The target is a bacterial acyl carrier protein, a small protein that carries growing acyl chains between biosynthetic enzymes. The binding site is a mostly helical surface where exposed phenylalanine and leucine side chains lie among serines and acidic residues.

Target sequence: MDKNDVKARVKKVIAQVLNLDEAEIGDNANFVFDLGADSRQSLELVAAFEEEFDIEMDEDKALEVQNVADAVEFIAQYLD

Starting minibinder, 82 residues: MMTLEEELKEKAEKQVESIEIFKDSVQDLVDFIVDMIENGDDSKDTLYMVKFMLYMVKNMPQTLQQYAPEKADLIEEIENEQ

The two are predicted to dock like this:
């Protein structure tokens, strides 16, 4: 799966969890500062990414998923 | 096309907003921990949420620095006003 497909699906998940339009989600957007996620939503996003991609992130790496670019990079590592 | 002055103003406004978000995040962490203690909730899921919130708040100061105007941009703006 290429990173452009991963990015599109990451933005779809973010849009669903945070109730945003996908067009509002920048490629480097910070979940909290740029997209308005709170702490529960940020954790919910991690769980939603795991469900969308059918993966289980390492707990320590999951703690570091705070923006779109990092989410795409970390998820891509599990799919390849 | 945005001028340098307009870019610096937008960045400063974002920084102020981001500081308020940081303050709210710290308050949420404190409130969550207080509630956990008052309810005696030491479940694995609750403790992981605390760990997650601590990591999130820990990383915020570095992110806030990204919204600050760069020194070179501030010097250029001052020089243009002369």
């Amino acid at each position: 799966m290429d990173k452009n497909d991963v990015k599109a699906r990451v933005k779809k998940v973010i849009a669903q969890v945070l109730n945003l339009d996908e067009a509002e989600i920048g490629d480097n957007a910070n979940f909290v500062f740029d997209l308005g996620a709170d702490s529960r939503q940020s954790l919910e996003l991690v769980a939603a990414f795991e469900e969308e991609f059918d993966i289980e992130m390492d707990e320590d790496k999951a703690l570091e998923v705070q923006n779109v670019a990092d989410a795409v990079e970390f998820i891509a590592q599990y799919l390849d | 096309m945005m001028t340098l002055e307009e870019e610096l103003k937008e960045k400063a406004e974002k920084q102020v907003e981001s500081i308020e978000i940081f303050k709210d995040s710290v308050q949420d962490l404190v409130d969550f921990i207080v509630d956990m203690i008052e309810n005696g909730d030491d479940s694995k899921d609750t403790l992981y949420m605390v760990k997650f919130m601590l990591y999130m708040v820990k990383n915020m100061p570095q992110t806030l620095q990204q919204y600050a105007p760069e020194k070179a941009d501030l010097i250029e703006e001052i020089e243009n006003e002369q």

Every statement about binding here rests on a computed assessment of a predicted structure, and neither structures nor outcomes are measured. At the start, binder helices 1 and 2 surround target Phe33, and helix 2 continues across target Ser39, Leu43 and Leu63. All mutations are in the binder, and each round starts from the best design so far.

Round 1 makes p.Lys51Ile, and predicted affinity falls sharply. In the starting design, Lys51 on helix 2 forms a salt bridge with target Asp60 and rests against target Leu63. The variant cannot be placed reliably on the target. Isoleucine offers hydrocarbon but no charge, so the missing ion pair is a likely cause.

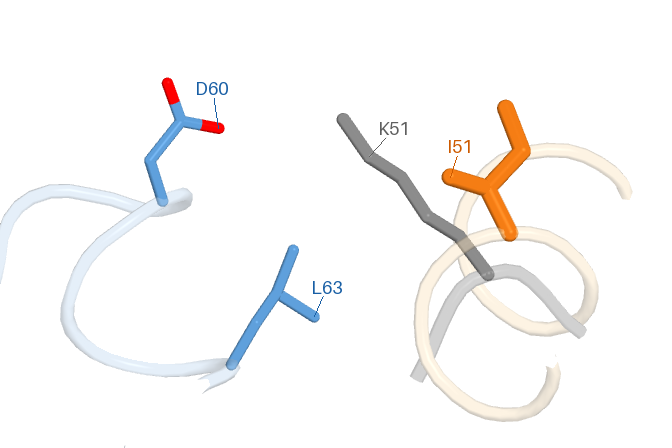
Mutation p.Lys51Ile laid onto the earlier pose near target Asp60 and Leu63, with the old side chain gray, the new one orange and target residues blue. Only one of the repeated predictions is pictured each time, with dashes for its possible hydrogen bonds; the text follows the consensus of the predictions, so the two can differ.

In round 2, p.Ser18Phe is predicted to impair binding severely. The small serine on helix 1 sits against target Phe33, and with phenylalanine there, no dependable complex emerges. The added ring may take up space that the target's own ring needs.

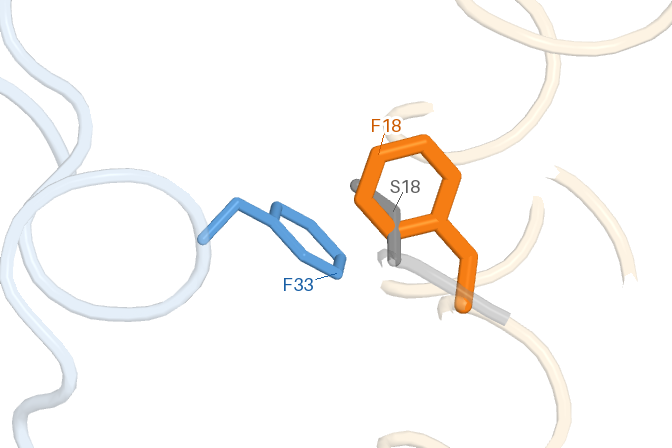
Mutation p.Ser18Phe beside target Phe33.

Round 3 tests p.Thr63Ser, and predicted binding is weaker. Thr63 on helix 2 also touches target Phe33, while the serine variant's placement is uncertain. Serine keeps the hydroxyl but lacks the methyl group, which suggests that even this small nonpolar surface helps enclose the ring.

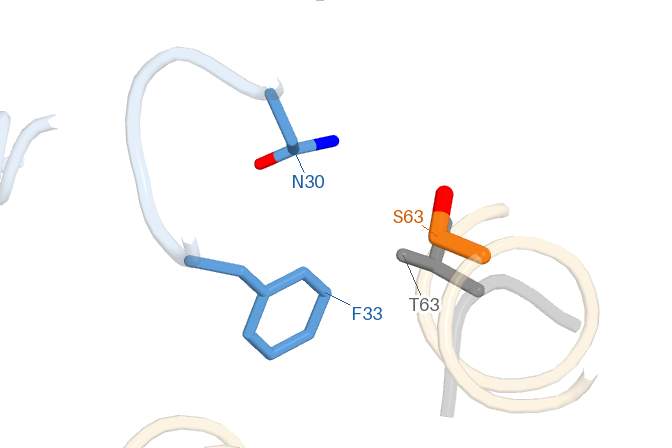
Mutation p.Thr63Ser with target Asn30 and Phe33.

Round 4 combines p.Lys14Val and p.Tyr67Met, and the variant is predicted to bind far more weakly. Lys14 on helix 1 hydrogen bonds to the backbone of target Phe33 and pairs with target Asp34. Tyr67 on helix 2 touches the same ring and hydrogen bonds to the same aspartate. Neither replacement can reproduce those polar contacts, but with no trustworthy bound model, the loss cannot be divided between them.

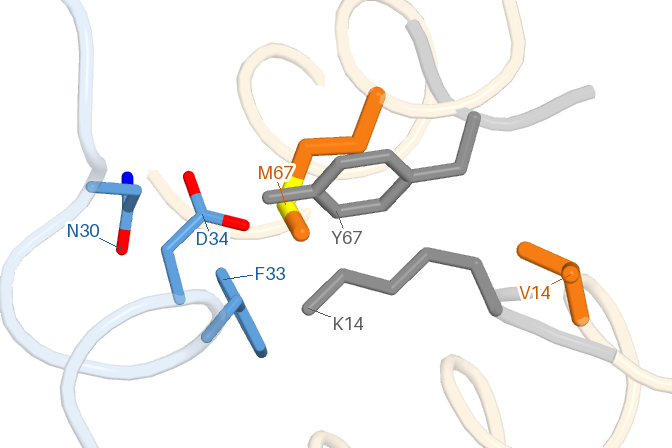
Mutations p.Lys14Val and p.Tyr67Met near target Asn30, Phe33 and Asp34.

With p.Phe22Val in round 5, predicted affinity falls. Phe22 on helix 1 only grazes target Phe33, yet the variant has no well-defined docking. Direct contacts explain little here; the ring may instead support the binder's own fold.

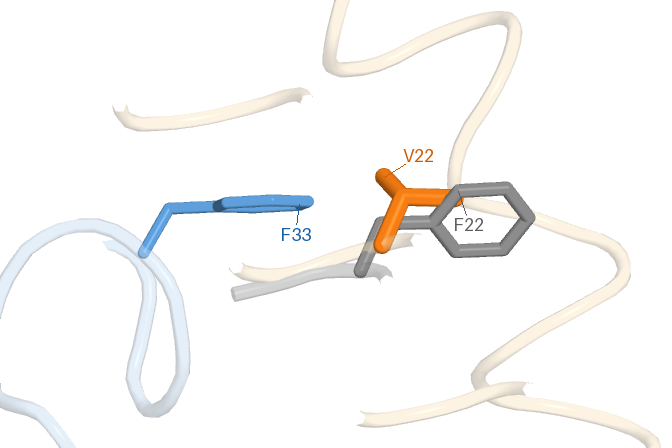
Mutation p.Phe22Val and target Phe33.

Round 6 pairs p.Met49Ser with p.Phe52Leu, and predicted binding is much weaker. On helix 2, Met49 lies against target Arg40 and Leu43, and Phe52 covers target Ser42, Leu43 and Leu63. The variant's contacts cannot be read with confidence. Both mutations reshape the surface facing the target's leucines, and either could be responsible.

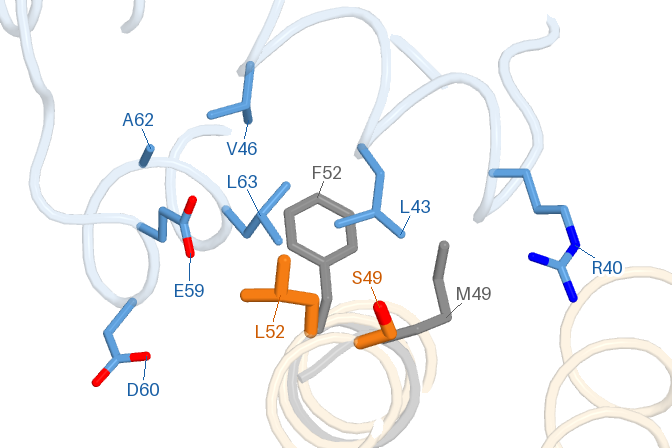
Mutations p.Met49Ser and p.Phe52Leu among target residues including Arg40, Leu43 and Leu63.

In round 7, p.Lys14Tyr and p.Leu64Trp together are predicted to impair binding greatly. The first removes the charge that pairs with target Asp34, and the second puts a bulky indole where leucine on helix 2 meets target Phe33. No reliable binding mode results. Lost charge and crowding are both plausible reasons.

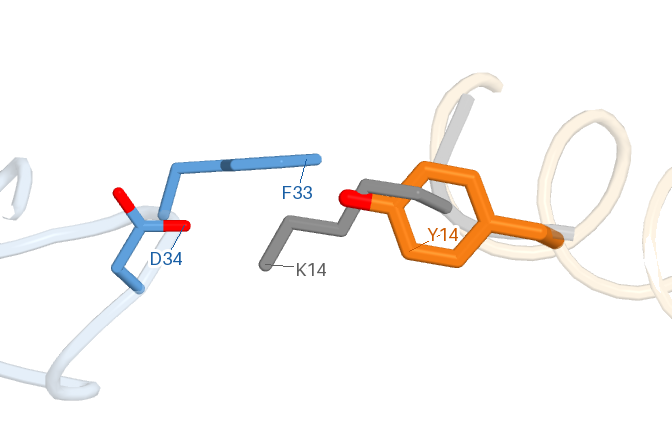
Mutation p.Lys14Tyr beside target Phe33 and Asp34.

Round 8 introduces p.Tyr67Val alone, and predicted affinity falls steeply. The binder's position becomes uncertain. Valine is short and has no hydroxyl, so it probably gives up both the tyrosine's reach to target Phe33 and its hydrogen bond to target Asp34.

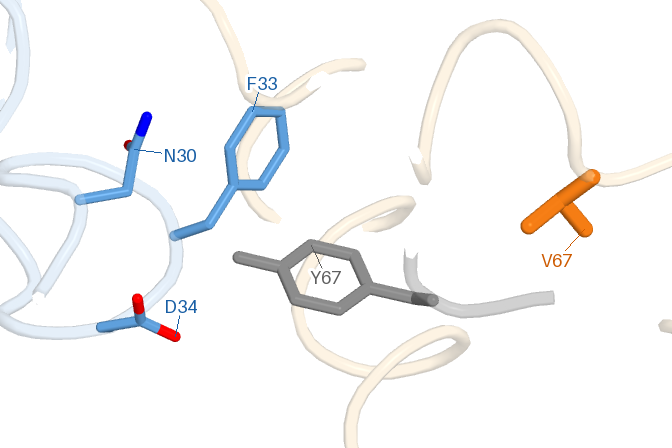
Mutation p.Tyr67Val overlaid on the earlier pose, with target Asn30, Phe33 and Asp34.

The round 9 variant, p.Met53Gly, is predicted to bind much more weakly. Met53 on helix 2 leans on target Ser39, whereas the glycine variant finds no convincing orientation. Glycine removes the side chain and tends to destabilize helices, so the cost may lie in the fold as well as the contact.

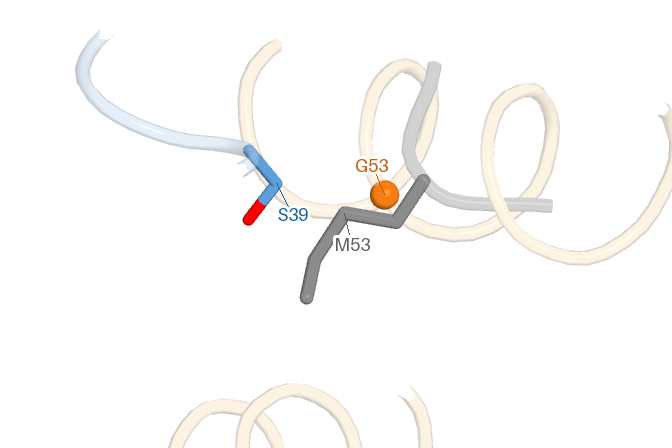
Mutation p.Met53Gly next to target Ser39.

Round 10 takes p.Phe52Leu by itself, and predicted binding is far weaker. The ring's contacts with target Ser42, Leu43 and Leu63 give way to an unresolved interface. This mutation is enough for a large loss, so round 6 says little about binder Met49. Keeping position 52 hydrophobic is evidently not sufficient.

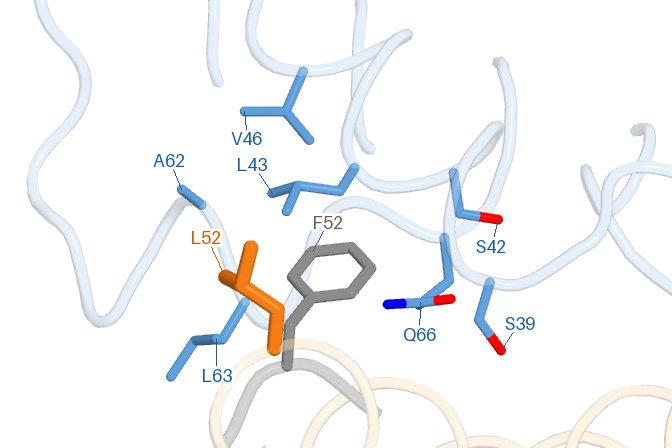
Mutation p.Phe52Leu laid onto the earlier pose, near target Ser42, Leu43 and Leu63.

Round 11 tries p.Phe52Arg, and predicted affinity is essentially unchanged. Arginine touches target Ser42, Leu43 and Leu63 just as phenylalanine does, perhaps using its methylene chain and flat guanidinium group. Set beside leucine, this suggests that shape matters more here than hydrophobicity alone. The starting design remains the best design so far.

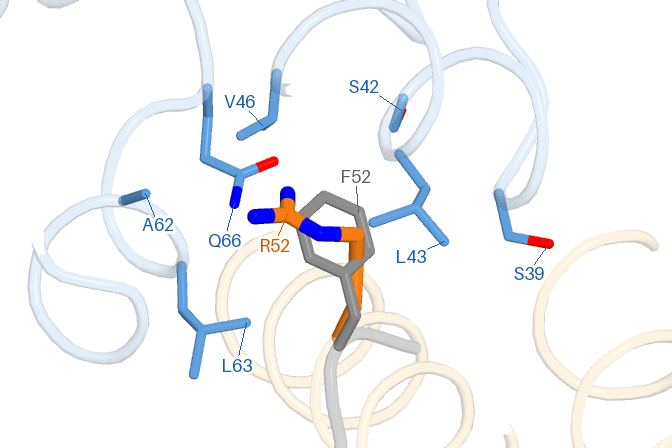
Mutation p.Phe52Arg facing target Ser42, Leu43, Leu63 and their neighbours.

In round 12, p.Phe32Ala is predicted to impair binding heavily. Phe32 on helix 1 lies against target Arg40, and the alanine variant yields no credible complex. Aromatic rings make good partners for arginine, and a methyl group probably cannot span the gap.

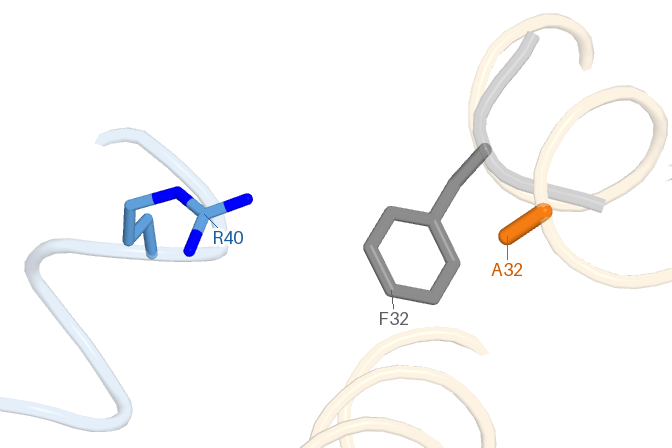
Mutation p.Phe32Ala opposite target Arg40.

Round 13 makes p.Phe52Val, and predicted affinity rises sharply. Valine contacts target Ser39 in place of Ser42, Leu43 and Leu63, and contacts shift along helix 2. Binder Tyr48 gains a hydrogen bond to target Glu59, while target Glu64 gains packing from binder Tyr55 and a salt bridge from binder Lys58. In exchange, binder Tyr48, Met49 and Met53 lose their packing against target Leu63, Leu43 and Ser39, respectively.

One reading is that compact valine lets the helix settle differently, phenylalanine and arginine both fill the original arrangement, and leucine suits neither. The valine variant becomes the best design so far.

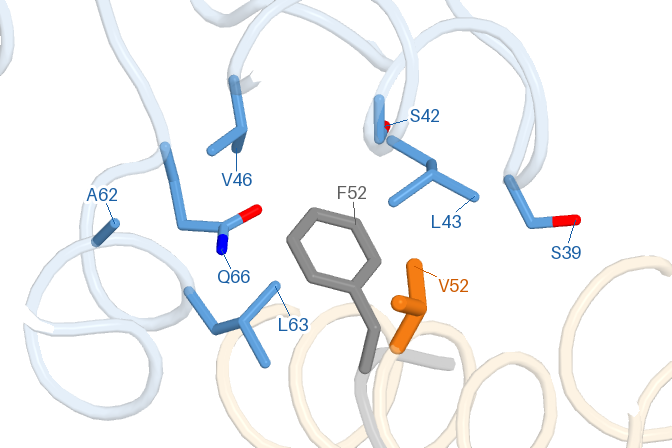
Mutation p.Phe52Val with target residues including Ser39, Ser42, Leu43 and Leu63.

Round 14 applies p.Ile21Lys and p.Val52Leu, and the result is predicted to bind far more weakly. Ile21 on helix 1 touches target Phe33 and Val52 touches target Ser39, but the new side chains cannot be located with any certainty. A charge beside the target's ring may be costly, although leucine at 52, unfavorable in round 10, could explain the loss alone.

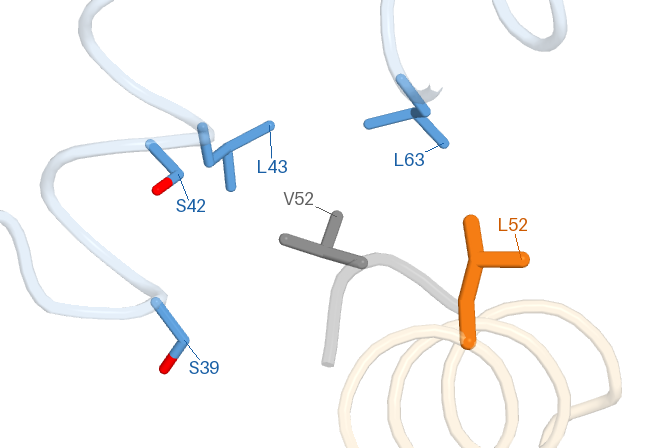
Mutation p.Val52Leu superposed on the earlier pose, with target Ser39, Ser42, Leu43 and Leu63.

With p.Tyr55Ile in round 15, predicted binding stays about level. Isoleucine keeps this helix 2 position against target Leu63 and Glu64, and binder Met56 picks up a contact with target Ser42. Nonpolar bulk seems to serve without a ring or hydroxyl. The mutation is not carried forward.

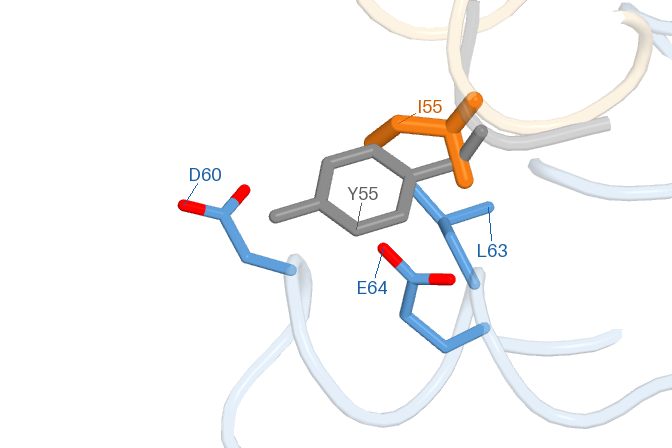
Mutation p.Tyr55Ile near target Asp60, Leu63 and Glu64.

Round 16 brings p.Tyr48Leu and p.Met53Lys, which together are predicted to improve binding. On helix 2, Leu48 keeps the contact with target Leu43 but gives up tyrosine's packing and hydrogen bond with target Glu59. Lys53 lies against target Ser39 and hydrogen bonds to it, where methionine only brushes it. Binder Lys51 now forms a salt bridge with target Glu59, binder Val52 reaches target Leu43, and binder Tyr55 meets target Asp60.

A long hydrogen-bond donor plausibly suits the serine, and the new ion pair may offset the lost hydroxyl, but neither mutation can be credited separately. Both join Val52 in the best design so far.

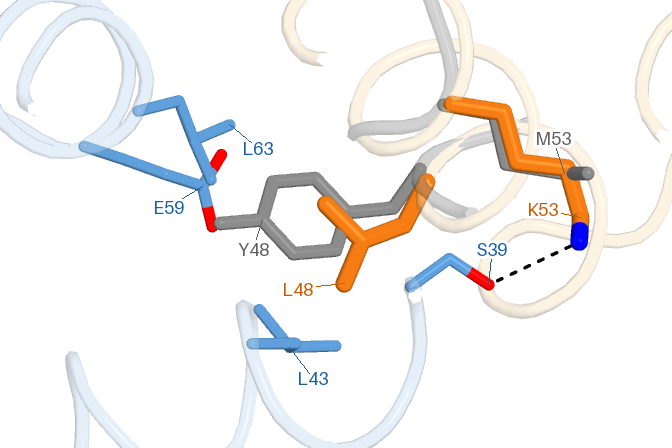
Mutations p.Tyr48Leu and p.Met53Lys with target Ser39, Leu43, Glu59 and Leu63.

In round 17, p.Lys14Met comes with p.Ser18Asp, and predicted affinity falls. Met14 makes no lasting target contact, so the lysine's bonds to target Phe33 and Asp34 are gone. Asp18 still touches target Phe33, as serine does, but adds negative charge near an acidic surface. Either change could contribute, and neither is kept.

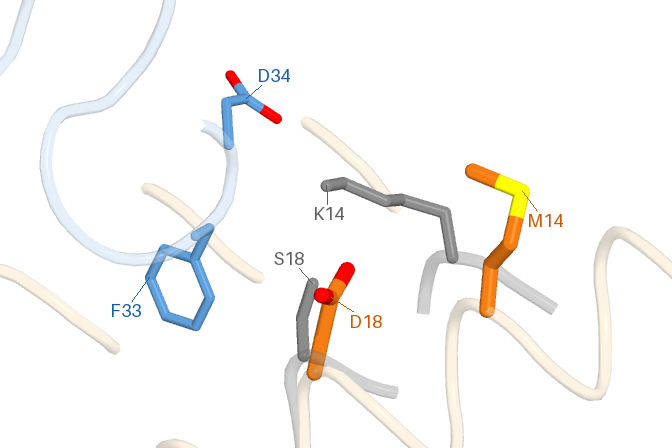
Mutations p.Lys14Met and p.Ser18Asp beside target Phe33 and Asp34.

Round 18 tests p.Lys58Ser, which leaves predicted affinity much the same. Lys58 on helix 2 pairs with target Glu64, while serine has no persistent partner. Binder Asn59 also loses its hydrogen bond to that glutamate, and binder Lys51 loses contact with target Leu63. The salt bridge appears dispensable, perhaps because water competes for it. The best design so far retains Lys58.

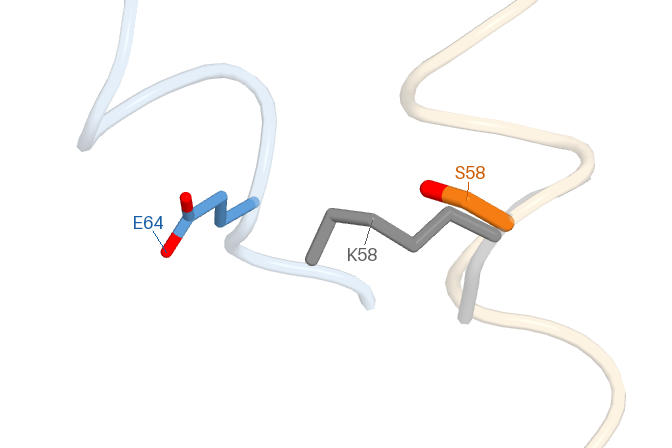
Mutation p.Lys58Ser and target Glu64.

The round 19 variant, p.Pro69Lys, is predicted to bind much more tightly. Neither proline nor lysine at this helix 2 position holds a contact with the target, so contacts do not explain the gain. Replacing proline may relax the backbone near binder Tyr67, or the added positive charge may favor the acidic target from a distance. The mutation is kept.

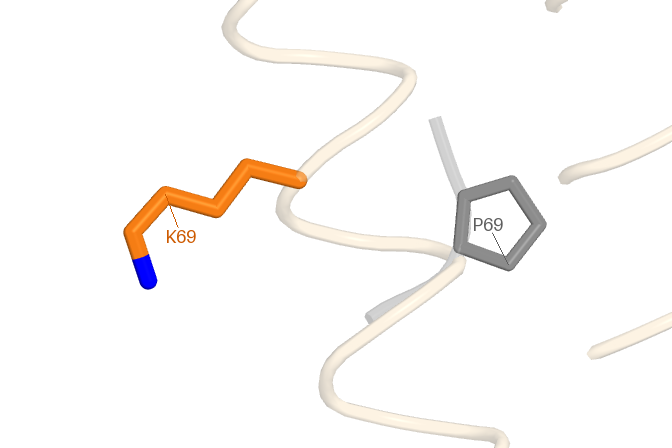
Mutation p.Pro69Lys with the old binder laid onto the new pose and no target residue close enough to draw.

The best design overall carries p.Tyr48Leu, p.Phe52Val, p.Met53Lys and p.Pro69Lys. Its predicted binding is far stronger than that of the start, and its interface is modelled with confidence.

Final sequence: MMTLEEELKEKAEKQVESIEIFKDSVQDLVDFIVDMIENGDDSKDTLLMVKVKLYMVKNMPQTLQQYAKEKADLIEEIENEQ

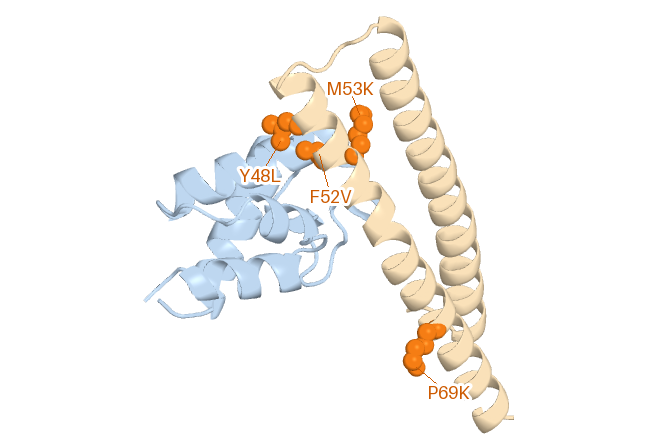
The whole final complex, with the target pale blue, the binder pale orange and side chains that differ from the start as orange spheres.

The predictions favor a binder that closely encloses target Phe33, here with binder Ser18, Ile21, Met60, Thr63, Leu64 and Tyr67. They prefer small serine to phenylalanine at 18, threonine to serine at 63, and tyrosine to valine at 67. Binder Lys14 ties this pocket to target Asp34, and every variant lacking it has weaker predicted binding, although none changes it alone. The binder's rings at 22 and 32 are also worth keeping.

Along helix 2, the predictions favor a positive charge at 51 for target Glu59 and Asp60, and compact valine at 52 against target Ser39, Leu43 and Leu63. Leucine at 48, facing target Leu43, and lysine at 53, bonding to target Ser39, are favored as a pair. Binder position 55 accepts tyrosine or isoleucine, 58 tolerates losing its charge, and 69 does much better as lysine than as proline despite making no direct contact. The changes to avoid are leucine at 52, glycine at 53, a nonpolar replacement for the lysine at 51, and crowding or trimming the pocket around target Phe33.